The target was the flavin prenyltransferase UbiX from Eubacteriales.

Target sequence: MTKRIIVGLTGASGSIYTLALIKALASLEWQIELVMTPTGEKVLAFETGAERKSFPENVNIHENTNLFSSLASGSYRTSGMVVIPCSMNTLGLMATGTGDHLLARAAQVTLKERRPLVVVPREMPYNIIHLENMLRLARAGATIMPASPGFYHHPQQIQDLVNHVVGRVLDQFGIEHALFERWSGV

Starting minibinder sequence: QEEALEAADDYEDGYDAFINFDVENGTIDDLIEIEENYQEAFDDFLELAEEDEGLWDDAIEYRRRRQ

This is the structural model for those sequences.
């Protein structure tokens, strides 16, 4: 299996989810193809202080405006794509196939190549349009994985909750990890 | 101007309350309130920043100076 995954960072609050995913993938020696929307990059800087130079060496950053990127082609092999966090605007662009930037194009390529697409919305409440867009993507083969962490693993800090969601994202790709203790019925 | 500064302060306060929440000793009701405040402050700031993209840079710079 190709150890390469596309990560999209968009303009929803919660860039800590993105950083936790990148950290986990980097520790497992995955190549990360990162695309950030302009608002997503601002949220990342504001919330976390992270800049482009903050990312580990296994992260390749692609400009969201660059439709000539390898990510725009199905012949560039990847194990799939994660959009984390996913803003409601980006959700709509992916669900309708109408986005004209690299992140939206990469999502369409991922779906047409039948590679896993995991979308992590962070929004509350959802309106009917949000739900319809999620349904359209799910019917197209995407996994809708809301940023809704579980508490059954006895979290002690917010990072533990973030790691639970990230661990469940990794599960969608069959990637082994130890980010949370699995439920055993106790 | 002053509205934008207040929105940025509210966003910063909401995020910091969220990220520093004491999950072990806090209640679920407290966490729900903190998450709601964080989301509302983010939405309010985002709305202003959509009209004036310079607000992101100002807010980021102001936050960096205080860290």
């Amino acid at each position: 299996m190709t150890k390469r995954i596309i990560v999209g960072l968009t303009g929803a609050s919660g860039s800590i989810y993105t950083l936790a995913l990148i950290k986990a993938l980097a520790s497992l020696e995955w190549q990360i193809e990162l695309v950030m929307t302009p608002t997503g990059e601002k949220v990342l800087a504001f919330e976390t202080g992270a800049e482009r130079k903050s990312f580990p060496e296994n992260v390749n950053i692609h400009e969201n405006t660059n439709l000539f990127s390898s990510l725009a082609s199905g012949s560039y092999r990847t194990s799939g794509m994660v959009v984390i966090p996913c803003s409601m605007n980006t959700l709509g662009l992916m669900a309708t196939g109408t986005g004209d930037h690299l992140l939206a194009r990469a999502a369409q390529v991922t779906l047409k190549e039948r590679r896993p697409l995991v979308v992590v919305p962070r929004e509350m409440p959802y309106n009917i349009i949000h739900l319809e867009n999620m349904l359209r993507l799910a019917r197209a083969g995407a996994t809708i994985m809301p940023a809704s962490p579980g508490f059954y693993h006895h979290p002690q800090q917010i990072q533990d909750l973030v790691n639970h969601v990230v661990g469940r994202v990794l599960d969608q790709f069959g990637i082994e990890h130890a980010l949370f203790e699995r439920w055993s019925g106790v | 101007q002053e509205e934008a500064l207040e929105a940025a302060d509210d966003y910063e306060d909401g995020y910091d309350a969220f990220i520093n929440f004491d999950v072990e000793n806090g209640t679920i009701d407290d966490l729900i309130e903190i998450e709601e405040n964080y989301q509302e402050a983010f939405d309010d700031f985002l709305e202003l920043a959509e009209e004036d993209e310079g607000l992101w840079d100002d807010a980021i710079e102001y936050r960096r100076r205080r860290q």

Every structure and every verdict on binding below came from a computed prediction of the interface, not from a measurement.

Trial 1 made the mutation W56E in the binder's third helix, where the tryptophan lay against target residues K42, V43 and F46. Predicted affinity fell sharply, and the starting design remained the incumbent, the best so far. The variant could not be placed reliably on the target, so its contacts were unknown. A charged glutamate was probably a poor substitute for a broad ring covering nonpolar surface, even with a lysine nearby.

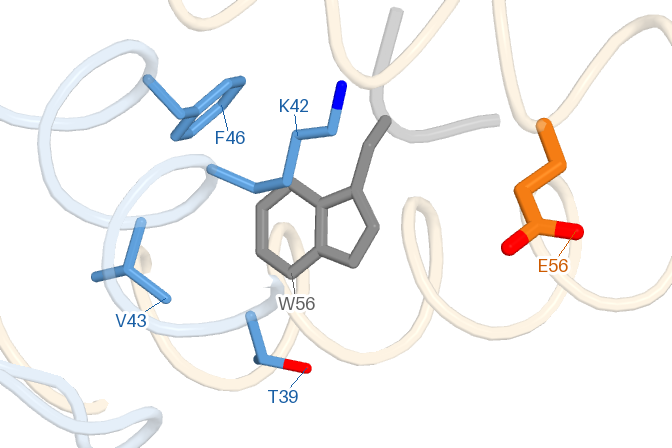
W56E laid onto the incumbent's pose, with the old side chain in gray, the new one in orange and target residues T39, K42, V43 and F46 in blue. Each close-up shows one of several predicted models, with close polar atoms joined by dashes; the description keeps to bonds found in a majority of the models.

Trial 2 tested Y15L+F21L. Binder Y15, in the first helix, rested on target E47, while F21, in the following loop, touched target I158. Computed binding went far down, and no dependable pose emerged. Leucine may have lacked the reach of either ring, but the two effects could not be separated.

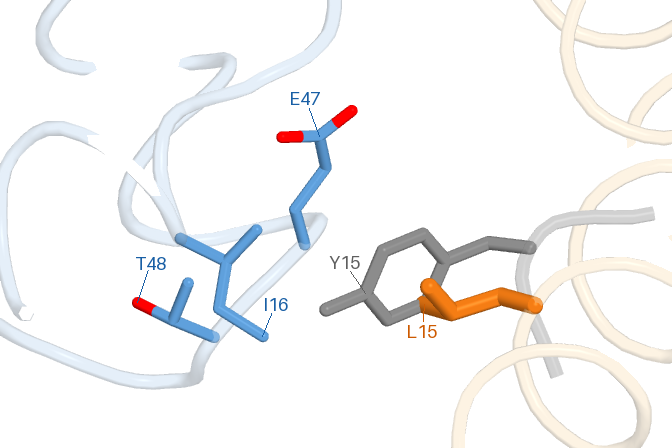
Y15L beside target residues I16, E47 and T48.

Trial 3 returned with W56D to the tryptophan that covered target K42, V43 and F46. The modelled interface deteriorated badly, leaving the binder's position uncertain. With both acidic replacements faring alike, the likely lesson was that this patch favored a large hydrophobic partner over a possible charge pair with target K42.

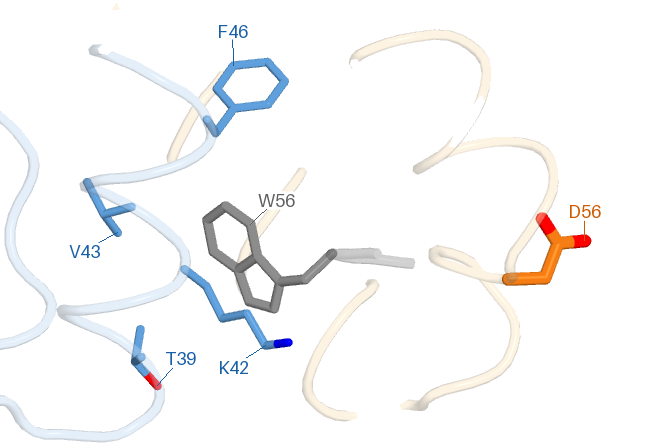
W56D overlaid on the incumbent's pose, near target T39, K42, V43 and F46.

In trial 4, F18Y+F42A changed a first-helix ring that touched target I158 and a second-helix ring that sat against target A12, S13 and V43. The pair was expected to reduce affinity greatly, and no trustworthy complex was obtained. Alanine could have left a hollow where the ring had been, or the added hydroxyl could have been awkward beside the target's isoleucine.

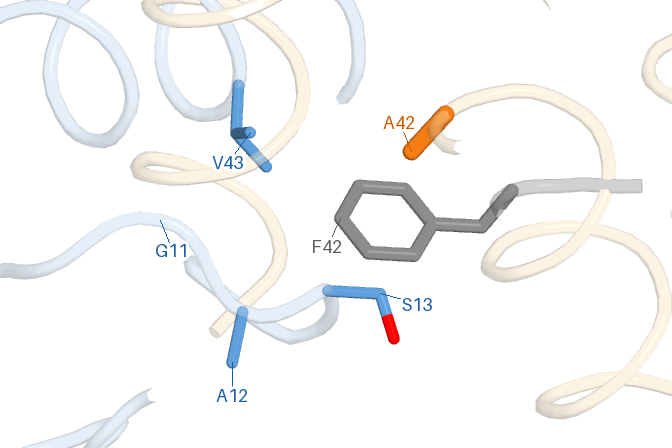
F42A superimposed on the incumbent's pose, with target G11, A12, S13 and V43.

Trial 5 introduced Y15K+L46Q. Binder Y15 leaned on target E47, whereas L46, in the second helix, only grazed target G11 and T39. Predicted affinity fell steeply, with no clear binding arrangement. Lysine could in principle have paired with the glutamate, so the tyrosine's shape perhaps mattered more than charge. A polar glutamine at position 46 might also have disturbed the binder's own packing.

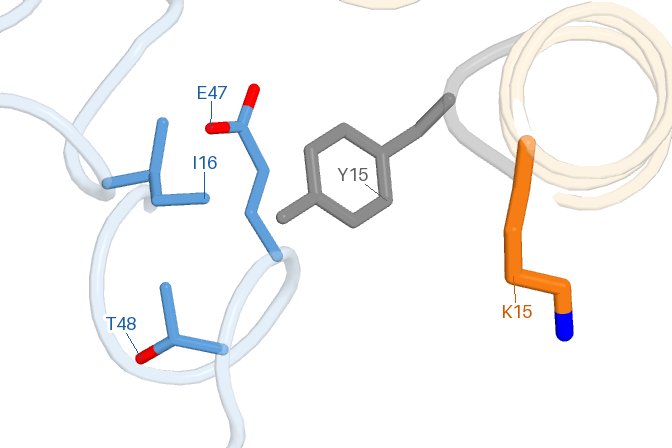
Y15K laid onto the incumbent's pose, next to target I16, E47 and T48.

Trial 6, E35D, shortened a second-helix glutamate that lay against target M124. Computed binding went down by a wide margin, and the new contacts could not be assigned. Aspartate kept the charge, which suggested that the cost came from its shorter reach or its weaker tendency to form a helix.

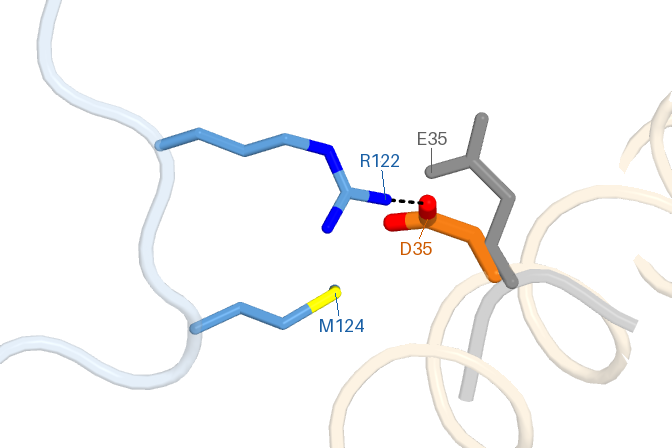
E35D with target residues R122 and M124.

Trial 7 placed Y11I in the first helix. The tyrosine touched target F46 and E47 and also formed a hydrogen bond to E47. The modelled interface deteriorated severely, with no settled pose. Isoleucine offered neither a flat ring nor a hydroxyl, and losing that combination was a plausible cause.

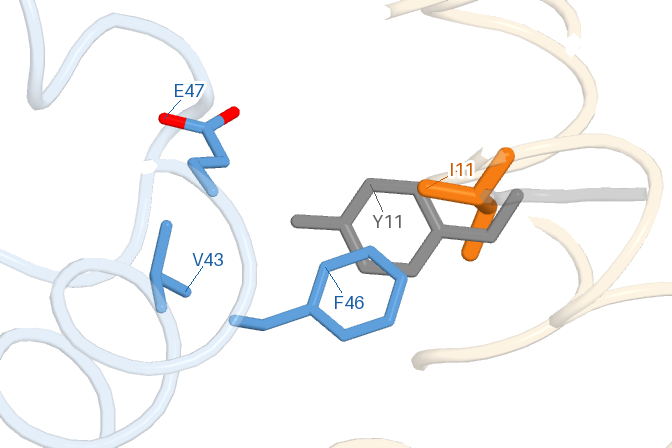
Y11I near target V43, F46 and E47.

Trial 8 combined E24D+R63Q. Binder E24, in the loop, touched target Q156, and R63, in the third helix, lay on target F46 and hydrogen-bonded to its backbone. A large fall in predicted affinity followed, and the variant had no reliable placement. Both side chains became shorter and may have fallen short of their partners, though neither could be blamed individually.

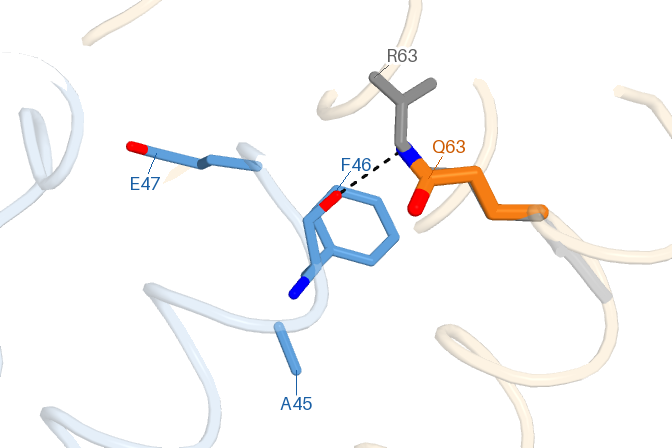
R63Q alongside target A45, F46 and E47.

Trial 9 applied Y15L+V23S, replacing the tyrosine on target E47 and a loop valine that contacted target F151, P155, Q156, Q157 and I158. Computed binding went down heavily, without a credible pose to inspect. Y15L had now appeared in two unfavorable pairs, making it a reasonable suspect, but the serine's share was unresolved.

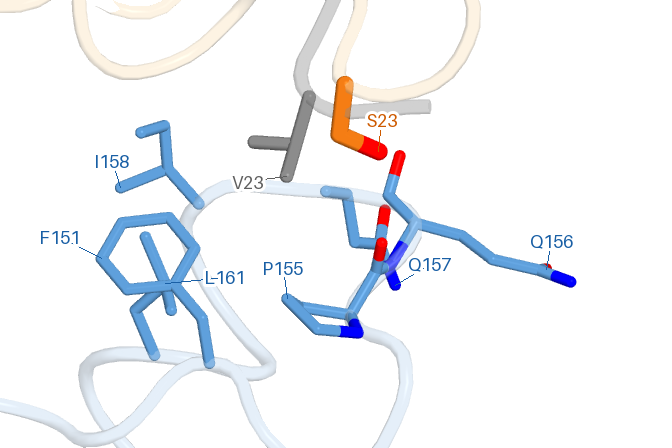
V23S overlaid on the incumbent's pose, among target F151, P155, Q156, Q157, I158 and L161.

Trial 10, F21W, enlarged the loop ring that rested on target I158. Predicted affinity rose, and this variant became the incumbent. Binder W21 touched target Q157 as well as I158, and its neighbors adjusted. Binder D22 met target Q157, and binder L31 reached target I158. Binder V23 gave up its contacts with target P155, Q157 and I158 but formed a backbone-to-backbone hydrogen bond with target Q156. The larger ring seemed to cover more of this surface while reseating the loop, and either effect could have contributed.

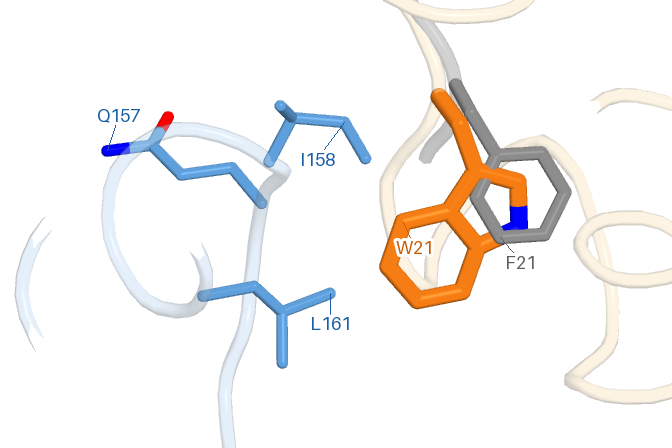
F21W with target Q157, I158 and L161.

Trial 11 added D57Y to the new incumbent, replacing a third-helix aspartate that formed a salt bridge with target K42. The mutation was expected to reduce affinity substantially. The tyrosine found no lasting partner on the target. Elsewhere, binder Y38 gained a hydrogen bond to target S13 but lost one to the backbone of target G14, along with its packing against target E47, and binder R63 lost a hydrogen bond to the E47 backbone. The charge pair had probably helped to hold the third helix in position.

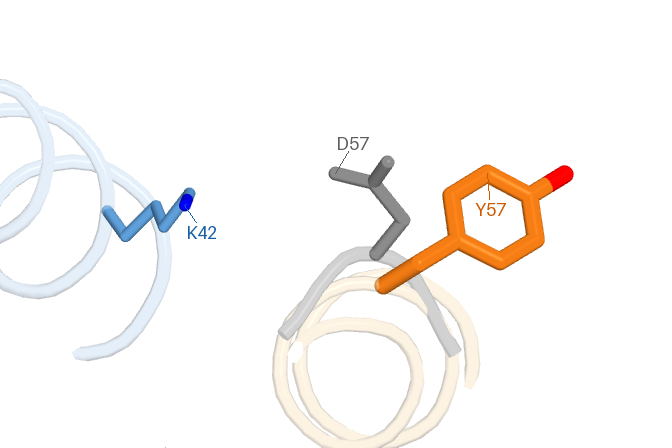
D57Y and target residue K42.

In trial 12, Q39H replaced a second-helix glutamine that hydrogen-bonded to target R122 and touched target M124. Computed binding was essentially unchanged, so the mutation was not kept. Histidine hydrogen-bonded to target S13 and R122 and lay against R122, but no longer touched M124. The new polar contact may simply have offset the lost packing.

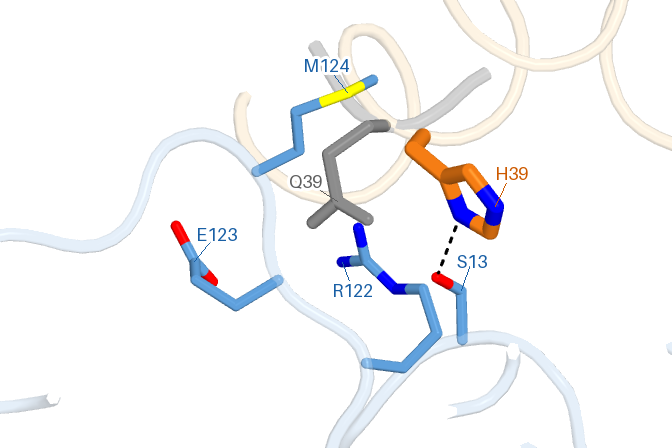
Q39H among target S13, R122, E123 and M124.

Trial 13 tried Y11H at the tyrosine that contacted target F46 and hydrogen-bonded to target E47. Predicted affinity fell far below the incumbent's, and the pose became uncertain. Histidine was aromatic and capable of hydrogen bonding, but shorter. Taken with Y11I, this suggested that the site favored a full-sized ring with a hydroxyl at its tip.

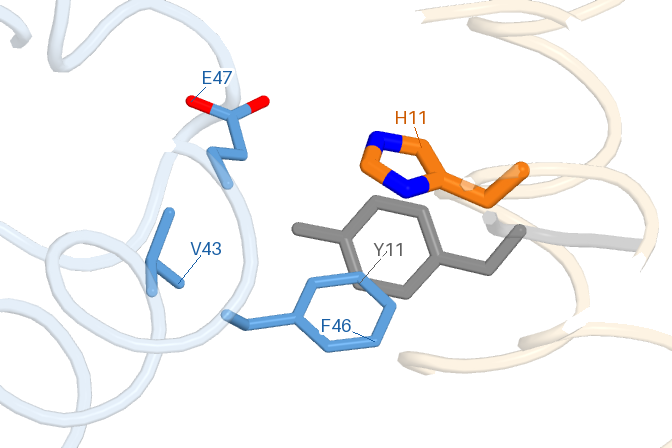
Y11H beside target V43, F46 and E47.

Trial 14 brought together V23S+Q39M. In the incumbent, V23 touched target Q156 and shared a backbone hydrogen bond with it, while Q39 hydrogen-bonded to target R122 and lay on target M124. The modelled interface improved, and both mutations joined F21W in a new incumbent.

Serine preserved both interactions with target Q156, and methionine lay along target R122 and M124. Binder I19 gained contact with target I158. Binder Y38 hydrogen-bonded to target S13 and R122, leaving target E47 and the G14 backbone. Methionine plausibly suited the nonpolar parts of its two neighbors, and a loop position bonded through its backbone may have had little need for valine, but neither mutation could be credited alone. V23S was at least tolerable here, which added to the suspicion on Y15L in trial 9, although the loop had changed since then.

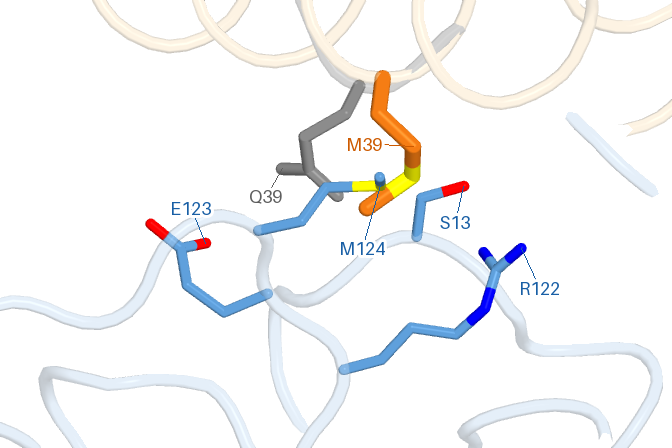
Q39M with target S13, R122, E123 and M124.

Trial 15 made Y38W+I60L. Binder Y38, in the second helix, touched target S13 and hydrogen-bonded to it and to R122, while I60, in the third, sat against target K42, A45 and F46. Computed binding went down sharply, and no dependable complex remained. Tryptophan's extra bulk and missing hydroxyl could have disrupted the polar site, or leucine's different branching could have fitted the target helix less well.

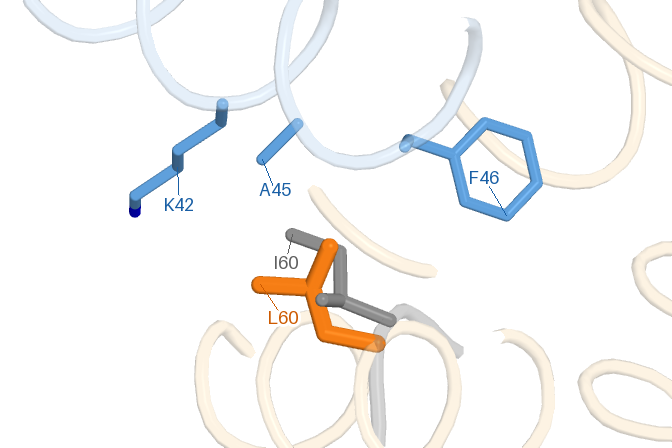
I60L near target K42, A45 and F46.

Trial 16, Y15F+W21Y, exchanged one aromatic residue for another at two sites. Binder Y15 lay on target E47, and W21 spanned target Q156, Q157 and I158. The modelled interface deteriorated greatly, leaving no reliable contacts to read. A smaller ring at position 21 may have surrendered what tryptophan had gained. The hydroxyl of Y15 might also have mattered, although it had shown no hydrogen bond to the target.

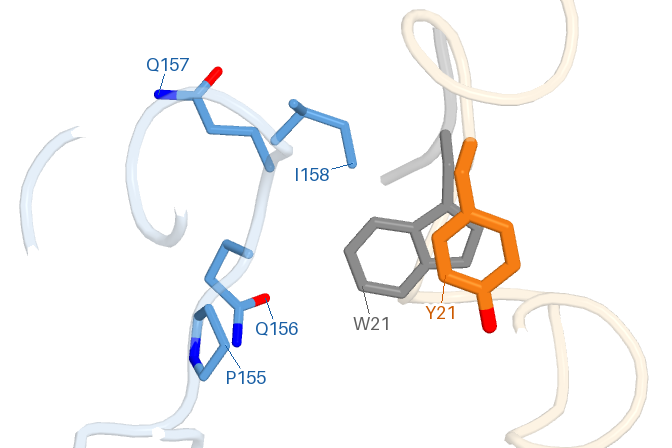
W21Y alongside target P155, Q156, Q157 and I158.

Trial 17 put I28Y into the second helix, where isoleucine touched target F151 and P155. Predicted affinity held about level, and the incumbent stayed. Tyrosine kept both contacts and added a hydrogen bond to the P155 backbone. That bond perhaps did little more than repay the cost of taking its partners out of water.

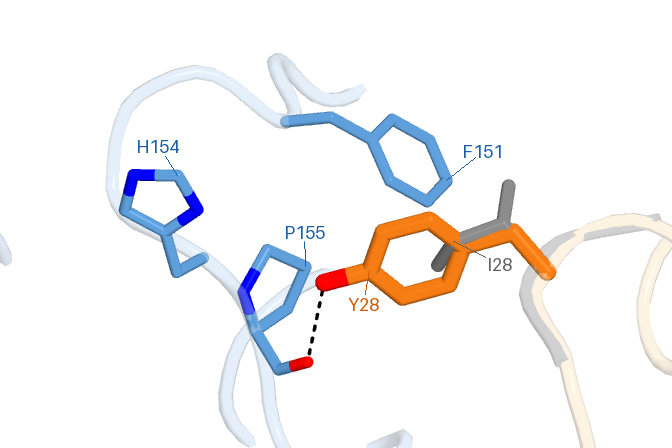
I28Y with target F151, H154 and P155.

The best design overall was the one from trial 14, carrying F21W+V23S+Q39M. Together these mutations were expected to enhance affinity greatly over the start, and the interface was predicted with confidence.

Final sequence: QEEALEAADDYEDGYDAFINWDSENGTIDDLIEIEENYMEAFDDFLELAEEDEGLWDDAIEYRRRRQ

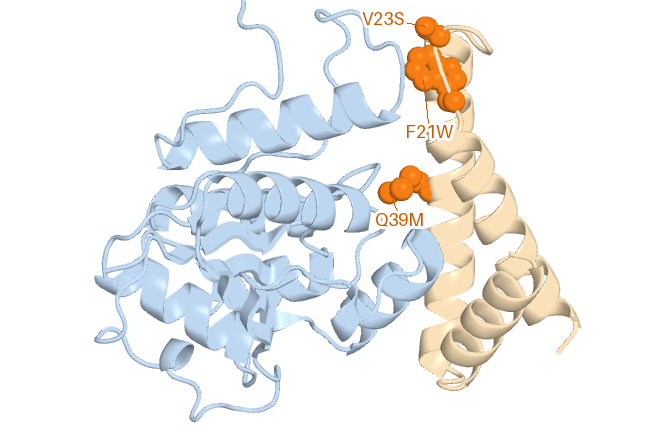
The whole final complex, with the target in pale blue, the binder in pale orange and the side chains changed by F21W+V23S+Q39M as orange spheres.

Along the target helix bearing K42, V43, F46 and E47, the predictions favored large rings supported by a charge pair. Single mutations gave the clearest evidence, pointing to tryptophan at binder position 56, tyrosine at 11 and aspartate at 57 opposite target K42. Binder Y15, I60 and R63 also seemed worth keeping, though each was changed only as part of a pair.

Around target F151 to I158, the predictions favored tryptophan at binder position 21, with hydrophobic F18, I19, I28 and L31 nearby. Serine sufficed at position 23, whose hydrogen bond to target Q156 ran through the backbone. Near target S13, R122 and M124, the favored design used a full-length glutamate at 35, which ended in a salt bridge with R122. It also had a hydrogen-bonding tyrosine at 38, methionine at 39 and phenylalanine at 42, all supported only by paired mutations.

The predictions argued against putting an acid at binder position 56, shortening the side chain at 11 or 35, and giving up the salt bridge at 57. Extra hydrogen bonds from positions 28 and 39 brought no clear gain. What they favored was keeping the aromatic anchors and charge pairs while covering more of the target's nonpolar surface.